Client: Which surface of the target does this minibinder cover?

Consultant: The target is an acylphosphatase from Alphaproteobacteria, and the binder lies across two of its helices, the neighboring loops and part of a strand. That surface has a hydrophobic middle, bordered by arginines and acidic residues. Every structure and outcome here is computed, not measured.

Client: The target sequence is: MAVTETVRISFTGRFVPPSFLDFVDRRAARLDLDVSITSADPARVAVEVSGQPDLIDAFEMACSLGPLDCIVLDCNRAIVHTGRMENGHR

The starting binder, 91 residues long, is: SPEFERLKKEFVEHAEEFLRLWKEHPELVERLLEEEEDFKIVYERIKFVREAEESDGAISEEELESLVKVYEKRVNTWKKFVAKDEAEKNQ

A model of the two together, with the target as the first chain:
Amino acid sequence: MAVTETVRISFTGRFVPPSFLDFVDRRAARLDLDVSITSADPARVAVEVSGQPDLIDAFEMACSLGPLDCIVLDCNRAIVHTGRMENGHR
Amino acid sequence: SPEFERLKKEFVEHAEEFLRLWKEHPELVERLLEEEEDFKIVYERIKFVREAEESDGAISEEELESLVKVYEKRVNTWKKFVAKDEAEKNQ
């Protein structure tokens, strides 16, 4: 029985947004995570990711590497409400 | 400055440790990473940092310090996966 979490992650650094977003999408797909991009610009990319907590940790680790045309300088997490899990999504 | 050069050495130490841990755990790499792409990224970051000169402005001392911390965090995260994988094998 796997626990699912939803986490907001903000990456700070130097980004080429289309390149970084493609990188993020590919890493989420590999780890069977649901990701949505909440904002993106050359200095910051923010995402919301849902799935197994350990795989979210691996996702953050992998995304913090960044593609070669990007440099990730910081990663921060924000707490997401668990009420979504209680109410269910329809 | 002496601090800039110290940070370069610290970065390389973390990044090389990350690569060594990857080579020691190929099954985890195959499961958790995009082996070719991610390995190349770390390798090219090591080259970038080794070739960096403070006067060139390619990376500031503050940015380099941030990059060192990011890589240290990544090494620690990887070690957690290694320890978890080894504990599961012993069950």

What does I59D, in a binder loop, do?

Consultant: Predicted affinity stays about the same. Binder Ile59 only grazes target Arg14, and aspartate finds no lasting partner. The neighboring backbone hydrogen bond from binder Ala58 to that arginine also goes, suggesting that this loop contributes little. The start remains the running best, against which each variant is compared.

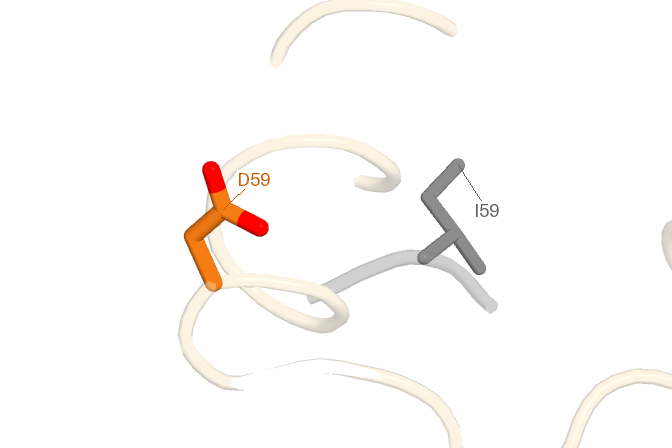
I59D with the old binder laid onto the new pose, the old side chain gray and the new orange; target residues, otherwise blue, are too distant to be drawn. Here and below, any dashes link polar atoms that lie close in one sampled model; the text goes by what most predictions agree on, which may be fewer bonds.

Client: And A58D, next door?

Consultant: It is computed to be neutral. Alanine and aspartate make the same hydrogen bond to target Arg14 through the backbone, which presumably explains why the side chain matters little. The added charge forms no salt bridge.

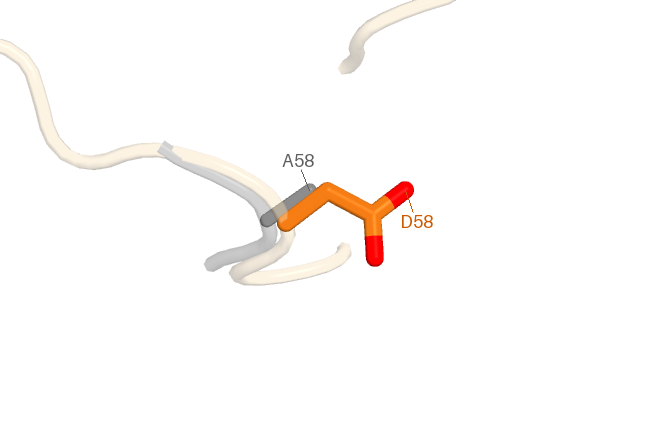
A58D, with no target residue near enough to be drawn.

Client: What about R45W, in the binder's third helix?

Consultant: Predicted affinity hardly moves. Binder Arg45 donates hydrogen bonds to the backbone of target Leu65, Pro67 and Cys70, whereas tryptophan rests against target Ile71. The new hydrophobic contact may offset the lost polar ones.

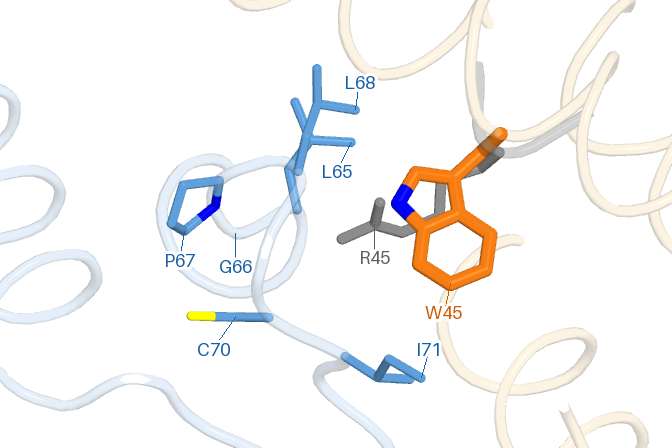
R45W beside target Leu65, Pro67, Cys70 and Ile71.

Client: How does W78F, in the fourth helix, fare?

Consultant: Predicted affinity rises, and this variant becomes the running best. Both rings lie against target Met61, and binder Leu33 gains a contact with target Ala62. A plausible reading is that the smaller ring keeps the methionine in hydrophobic surroundings while letting nearby parts of the binder settle closer.

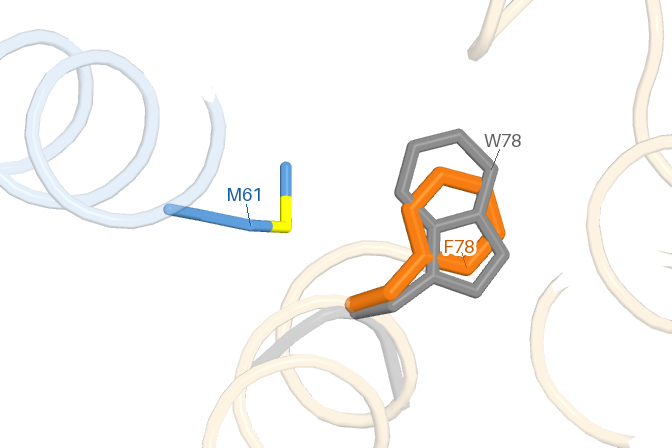
W78F beside target Met61.

Client: With that carried forward, what does F81H do, a turn farther along?

Consultant: The complex is predicted to be about as stable as before. Binder Phe81 covers target Asp54, Asp57 and Ala58, which histidine only brushes, while binder Leu32 picks up contact with that alanine. This largely acidic patch seems to gain little from a phenyl ring. The running best keeps Phe81.

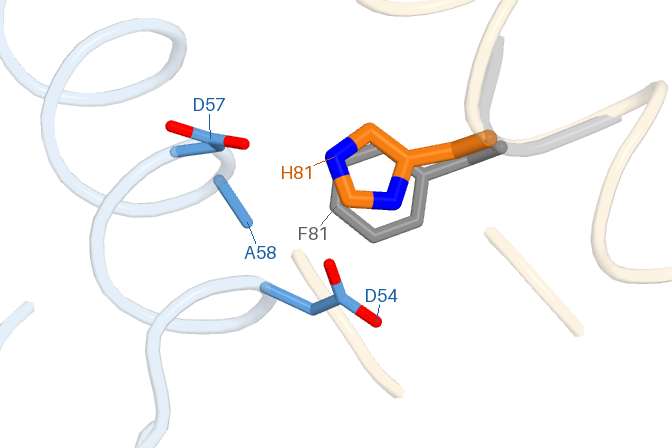
F81H with target Asp54, Asp57 and Ala58.

Client: And L33M, in the loop after the second helix?

Consultant: There is no real change in predicted affinity. Methionine gives up leucine's contact with target Ala62 but retains the backbone hydrogen bond to target Arg30. The alanine contact therefore looks dispensable by itself.

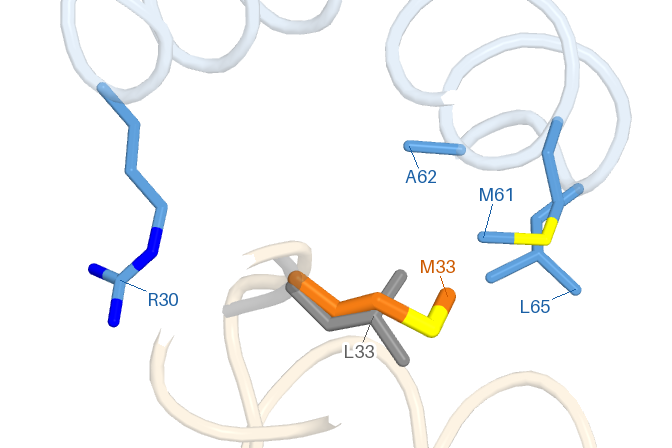
L33M among target Arg30, Met61, Ala62 and Leu65.

Client: What happens with E37I, early in the third helix?

Consultant: It is computed to be neutral. Binder Glu37 forms salt bridges with target Arg26 and Arg27 and leans on target Phe23, while isoleucine merely skims Arg27. The contacts alone don't explain why so much can go, although exposed salt bridges often yield little because water solvates the separated charges well.

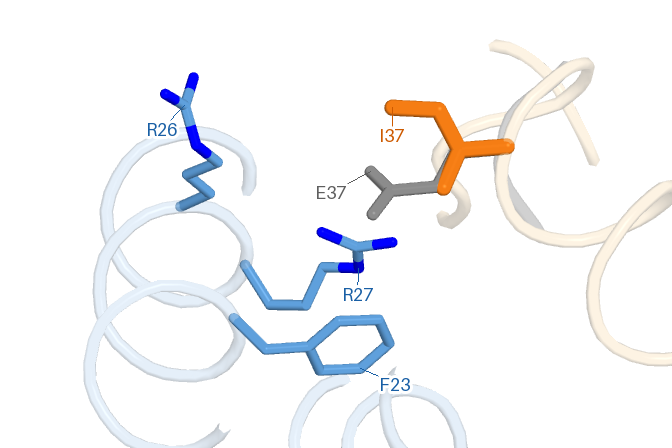
E37I facing target Phe23, Arg26 and Arg27.

Client: What about I41H in the third helix together with K84V in the fourth?

Consultant: The pair is predicted to destabilize the complex and is not kept. Binder Ile41 nestles against target Phe23 and the stretch from Leu65 to Leu68. Histidine retains only Pro67 and Leu68, and binder Glu37 also loses touch with Phe23. Valine, meanwhile, removes the salt bridge from binder Lys84 to target Asp54. A polar ring in a hydrophobic hollow is a likely cause, but this variant doesn't separate the substitutions.

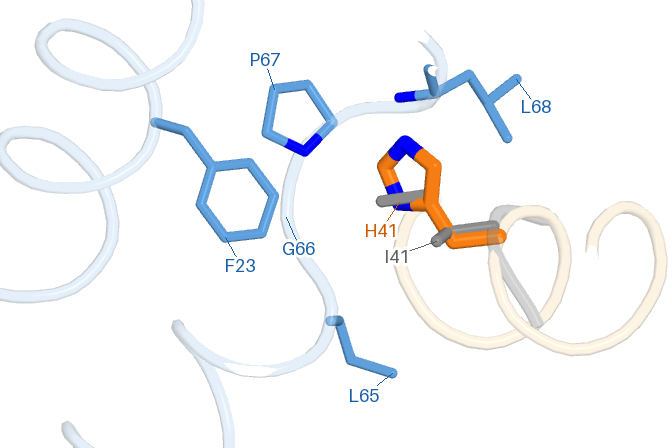
I41H with target Phe23, Leu65, Gly66, Pro67 and Leu68.

Client: And L33E combined with K84Q?

Consultant: Predicted affinity holds level. Binder Glu33 lies against target Arg30 without leucine's backbone hydrogen bond, and the nearby contacts reshuffle, with binder Glu35 gaining a salt bridge to that arginine. Binder Gln84 scarcely reaches target Asp54. Losing the lysine's salt bridge is tolerated here, which points toward I41H as the trouble in the previous variant, without proving it.

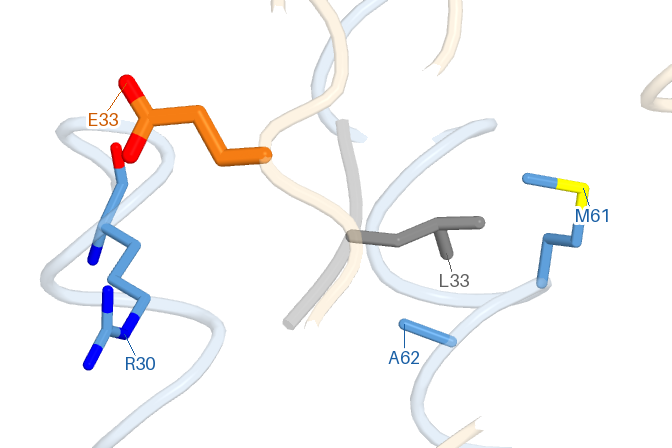
L33E near target Arg30, Met61 and Ala62.

Client: What does E34D do, in the same loop as position 33?

Consultant: Computed binding is essentially unchanged. The shorter aspartate no longer lies along target Arg30, but it preserves the salt bridge to it and the contact with target Arg27. Either acid appears to suit this basic rim.

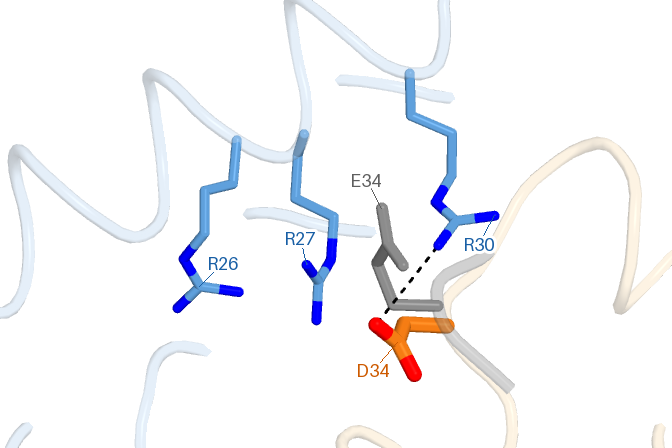
E34D with target Arg26, Arg27 and Arg30.

Client: How about F18L in the first helix with E35P at the start of the third?

Consultant: Together they are computed to be favorable, and both join W78F in the running best. Binder Phe18 touches target Met61, whereas leucine has no steady partner on the target. Binder Glu35 has none either, and proline just grazes target Arg30. Elsewhere, binder Glu30 gains a salt bridge to Arg30, and binder Phe48 and Phe81 meet target Ile71 and Met61, respectively. Proline often suits a helix's first turn, and leucine may ease crowding, but neither can be credited alone.

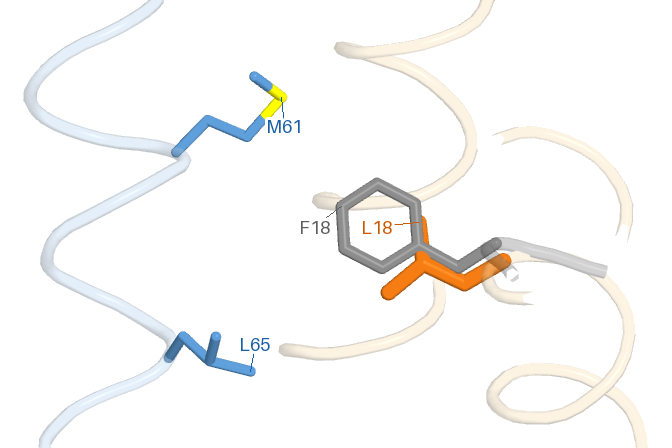
F18L with target Met61 and Leu65.

Client: On that background, what of L32I in the second helix plus R45E?

Consultant: Predicted affinity falls, so neither is carried forward. At binder position 32, both side chains contact target Ala58. Binder Glu45, however, loses arginine's hydrogen bond to the backbone of target Cys70. Since tryptophan is tolerated without that bond, a negative charge near backbone carbonyls is the likelier problem. Isoleucine's branching could also disturb its helix, so the blame is uncertain.

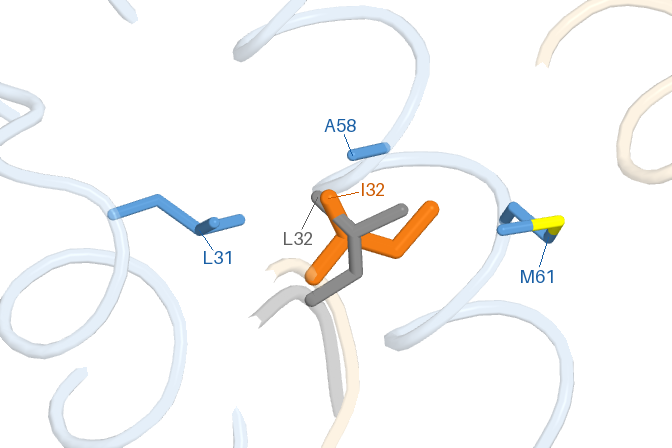
L32I beside target Leu31, Ala58 and Met61.

Client: What does R74I do, in the fourth helix?

Consultant: It is predicted to stabilize the complex, giving a new running best. Binder Arg74 lies over target Met61, Ser64 and Leu65, hydrogen bonding to the first two. Isoleucine covers the same residues without those bonds. Around it, binder Trp22 and Arg45 gain contacts with target Leu65, and binder Leu33 with Met61, while binder Leu67 and Phe81 let go of target Leu73 and Met61, respectively. This mostly nonpolar patch probably prefers a compact hydrocarbon to a charge that must shed water.

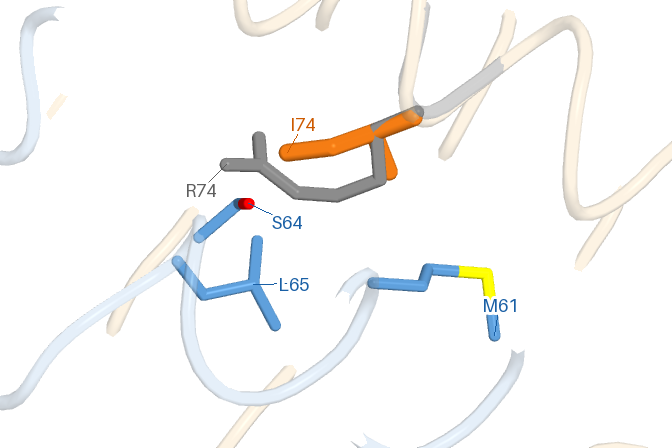
R74I against target Met61, Ser64 and Leu65.

Client: And R31Y in the second helix with E44A in the third?

Consultant: The pair leaves predicted affinity where it is. Binder Arg31 only skirts target Arg30 and Leu31, and tyrosine is similarly loose beside target Leu31 and Leu55. Alanine gives up most of binder Glu44's contact with target Leu68, which binder Lys40 also releases. Both substituted positions seem peripheral.

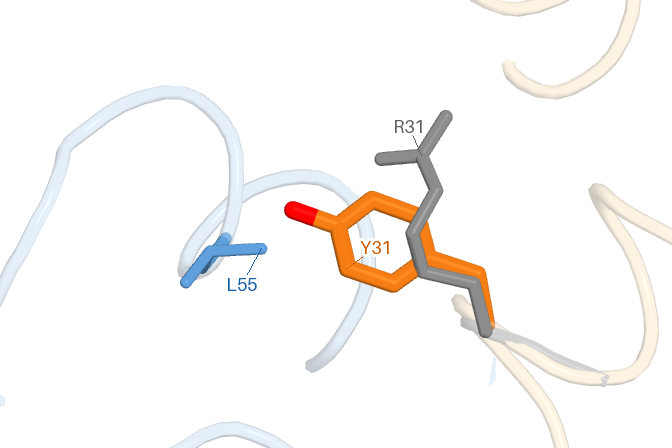
R31Y near target Leu55.

Client: What about W22M, in the first helix?

Consultant: It is computed to make little difference. Binder Trp22 rests on target Leu65, and methionine makes no lasting contact. New interactions may compensate: binder Arg45 hydrogen bonds to the backbone of target Pro67, and binder Lys80 pairs with target Asp57. The running best retains tryptophan.

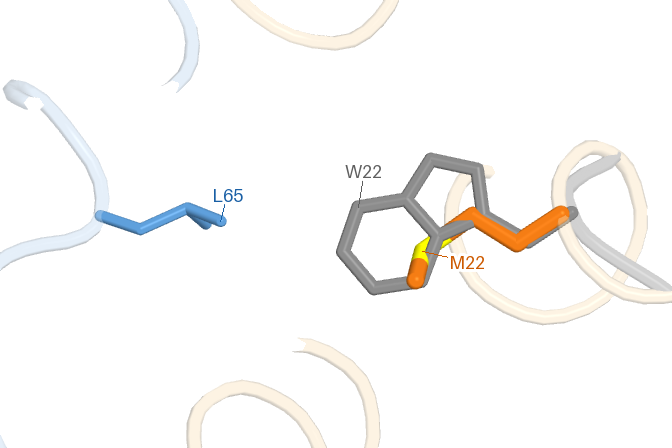
W22M beside target Leu65.

Client: How does L33M fare when paired with R45K?

Consultant: Predicted stability is much the same. Binder Met33 keeps the backbone bond to target Arg30 and the contact with Ala62, but loses target Met61, which binder Phe81 now touches. Binder Lys45 still bonds to the backbone of target Cys70, though no longer to Leu65. Both substitutions conserve the side chain's character, which probably explains the tolerance.

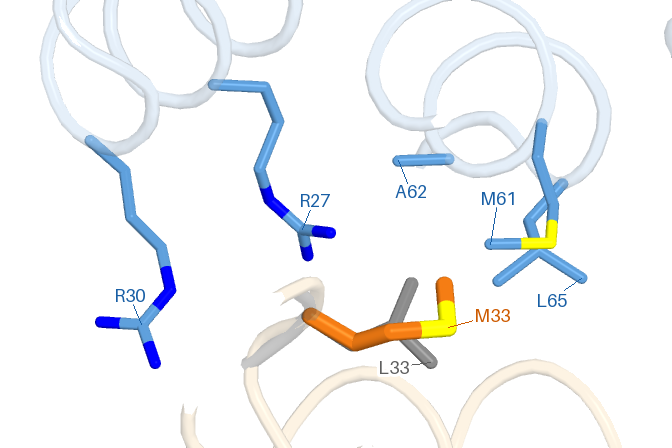
L33M with target Arg27, Arg30, Met61, Ala62 and Leu65.

Client: And K73L, in the fourth helix?

Consultant: Predicted affinity neither rises nor falls appreciably. Binder Lys73 forms a salt bridge with target Glu60, while leucine has no stable contact. This looks like another charge pair with little net value.

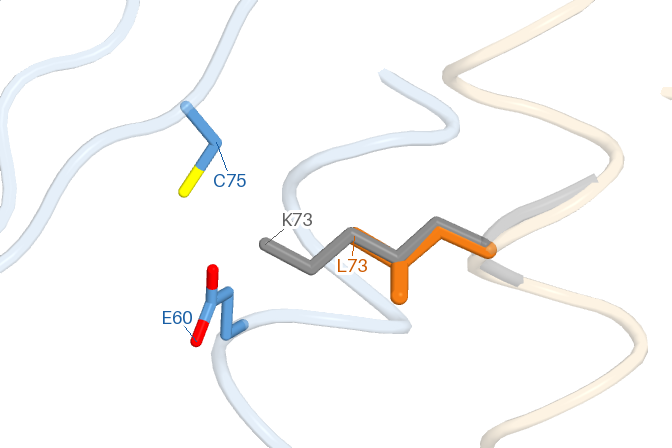
K73L with target Glu60 and Cys75.

Client: What does F78V do?

Consultant: It is computed to be neutral, so phenylalanine stays. Binder Phe78 sits against target Met61, which valine hardly reaches. An aromatic ring thus seems unnecessary, and the predicted gain from W78F may owe more to removing bulk than to anything particular about phenylalanine.

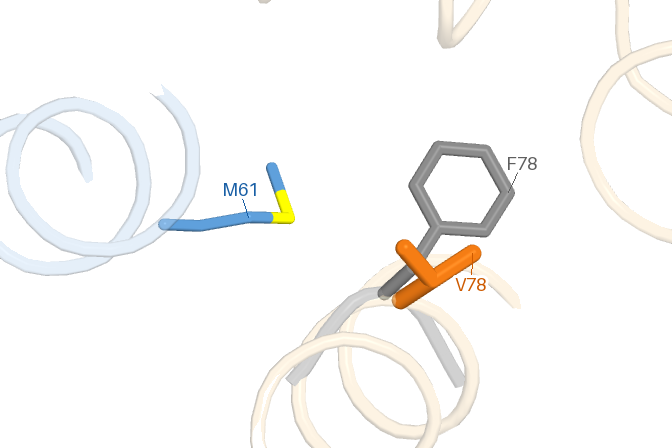
F78V beside target Met61.

Client: Which design is best overall?

Consultant: The one carrying F18L, E35P, R74I and W78F. Its predicted binding is far better than the start's, and its interface is modelled with confidence. Its sequence is: SPEFERLKKEFVEHAEELLRLWKEHPELVERLLEPEEDFKIVYERIKFVREAEESDGAISEEELESLVKVYEKIVNTFKKFVAKDEAEKNQ

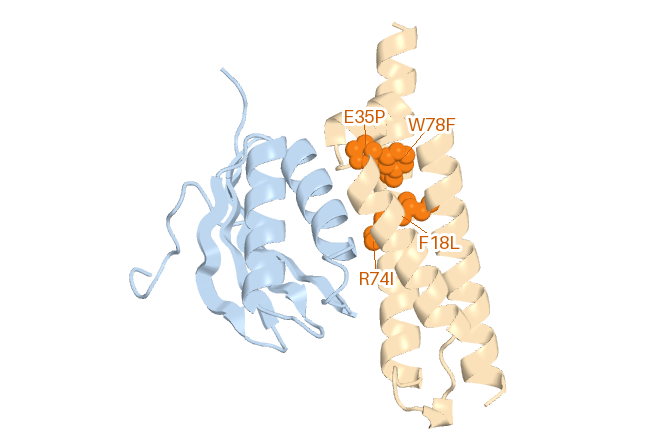
The whole final complex, with the target pale blue, the binder pale orange and side chains that differ from the start as orange spheres.

Client: So what does this target want from a binder?

Consultant: The predictions favor moderately sized hydrophobic side chains over target Met61 and Leu65. The clearest cases are isoleucine in place of arginine at binder position 74 and something smaller than tryptophan at 78. Binder Leu18 and Pro35 are favored as a pair, perhaps indirectly. Binder Ile41 appears worth keeping against target Phe23 and Leu65, while binder position 45 accepts arginine or lysine to bond with the target's loop backbone, or tryptophan to cover target Ile71.

The rim is more forgiving: salt bridges from binder positions 37, 73 and 84 can each go with little predicted cost, though their combined loss is untested. The predictions argue against excess bulk or charge over target Met61, and probably against histidine at binder position 41 and an acid at 45, although each of those last two appears only alongside another substitution.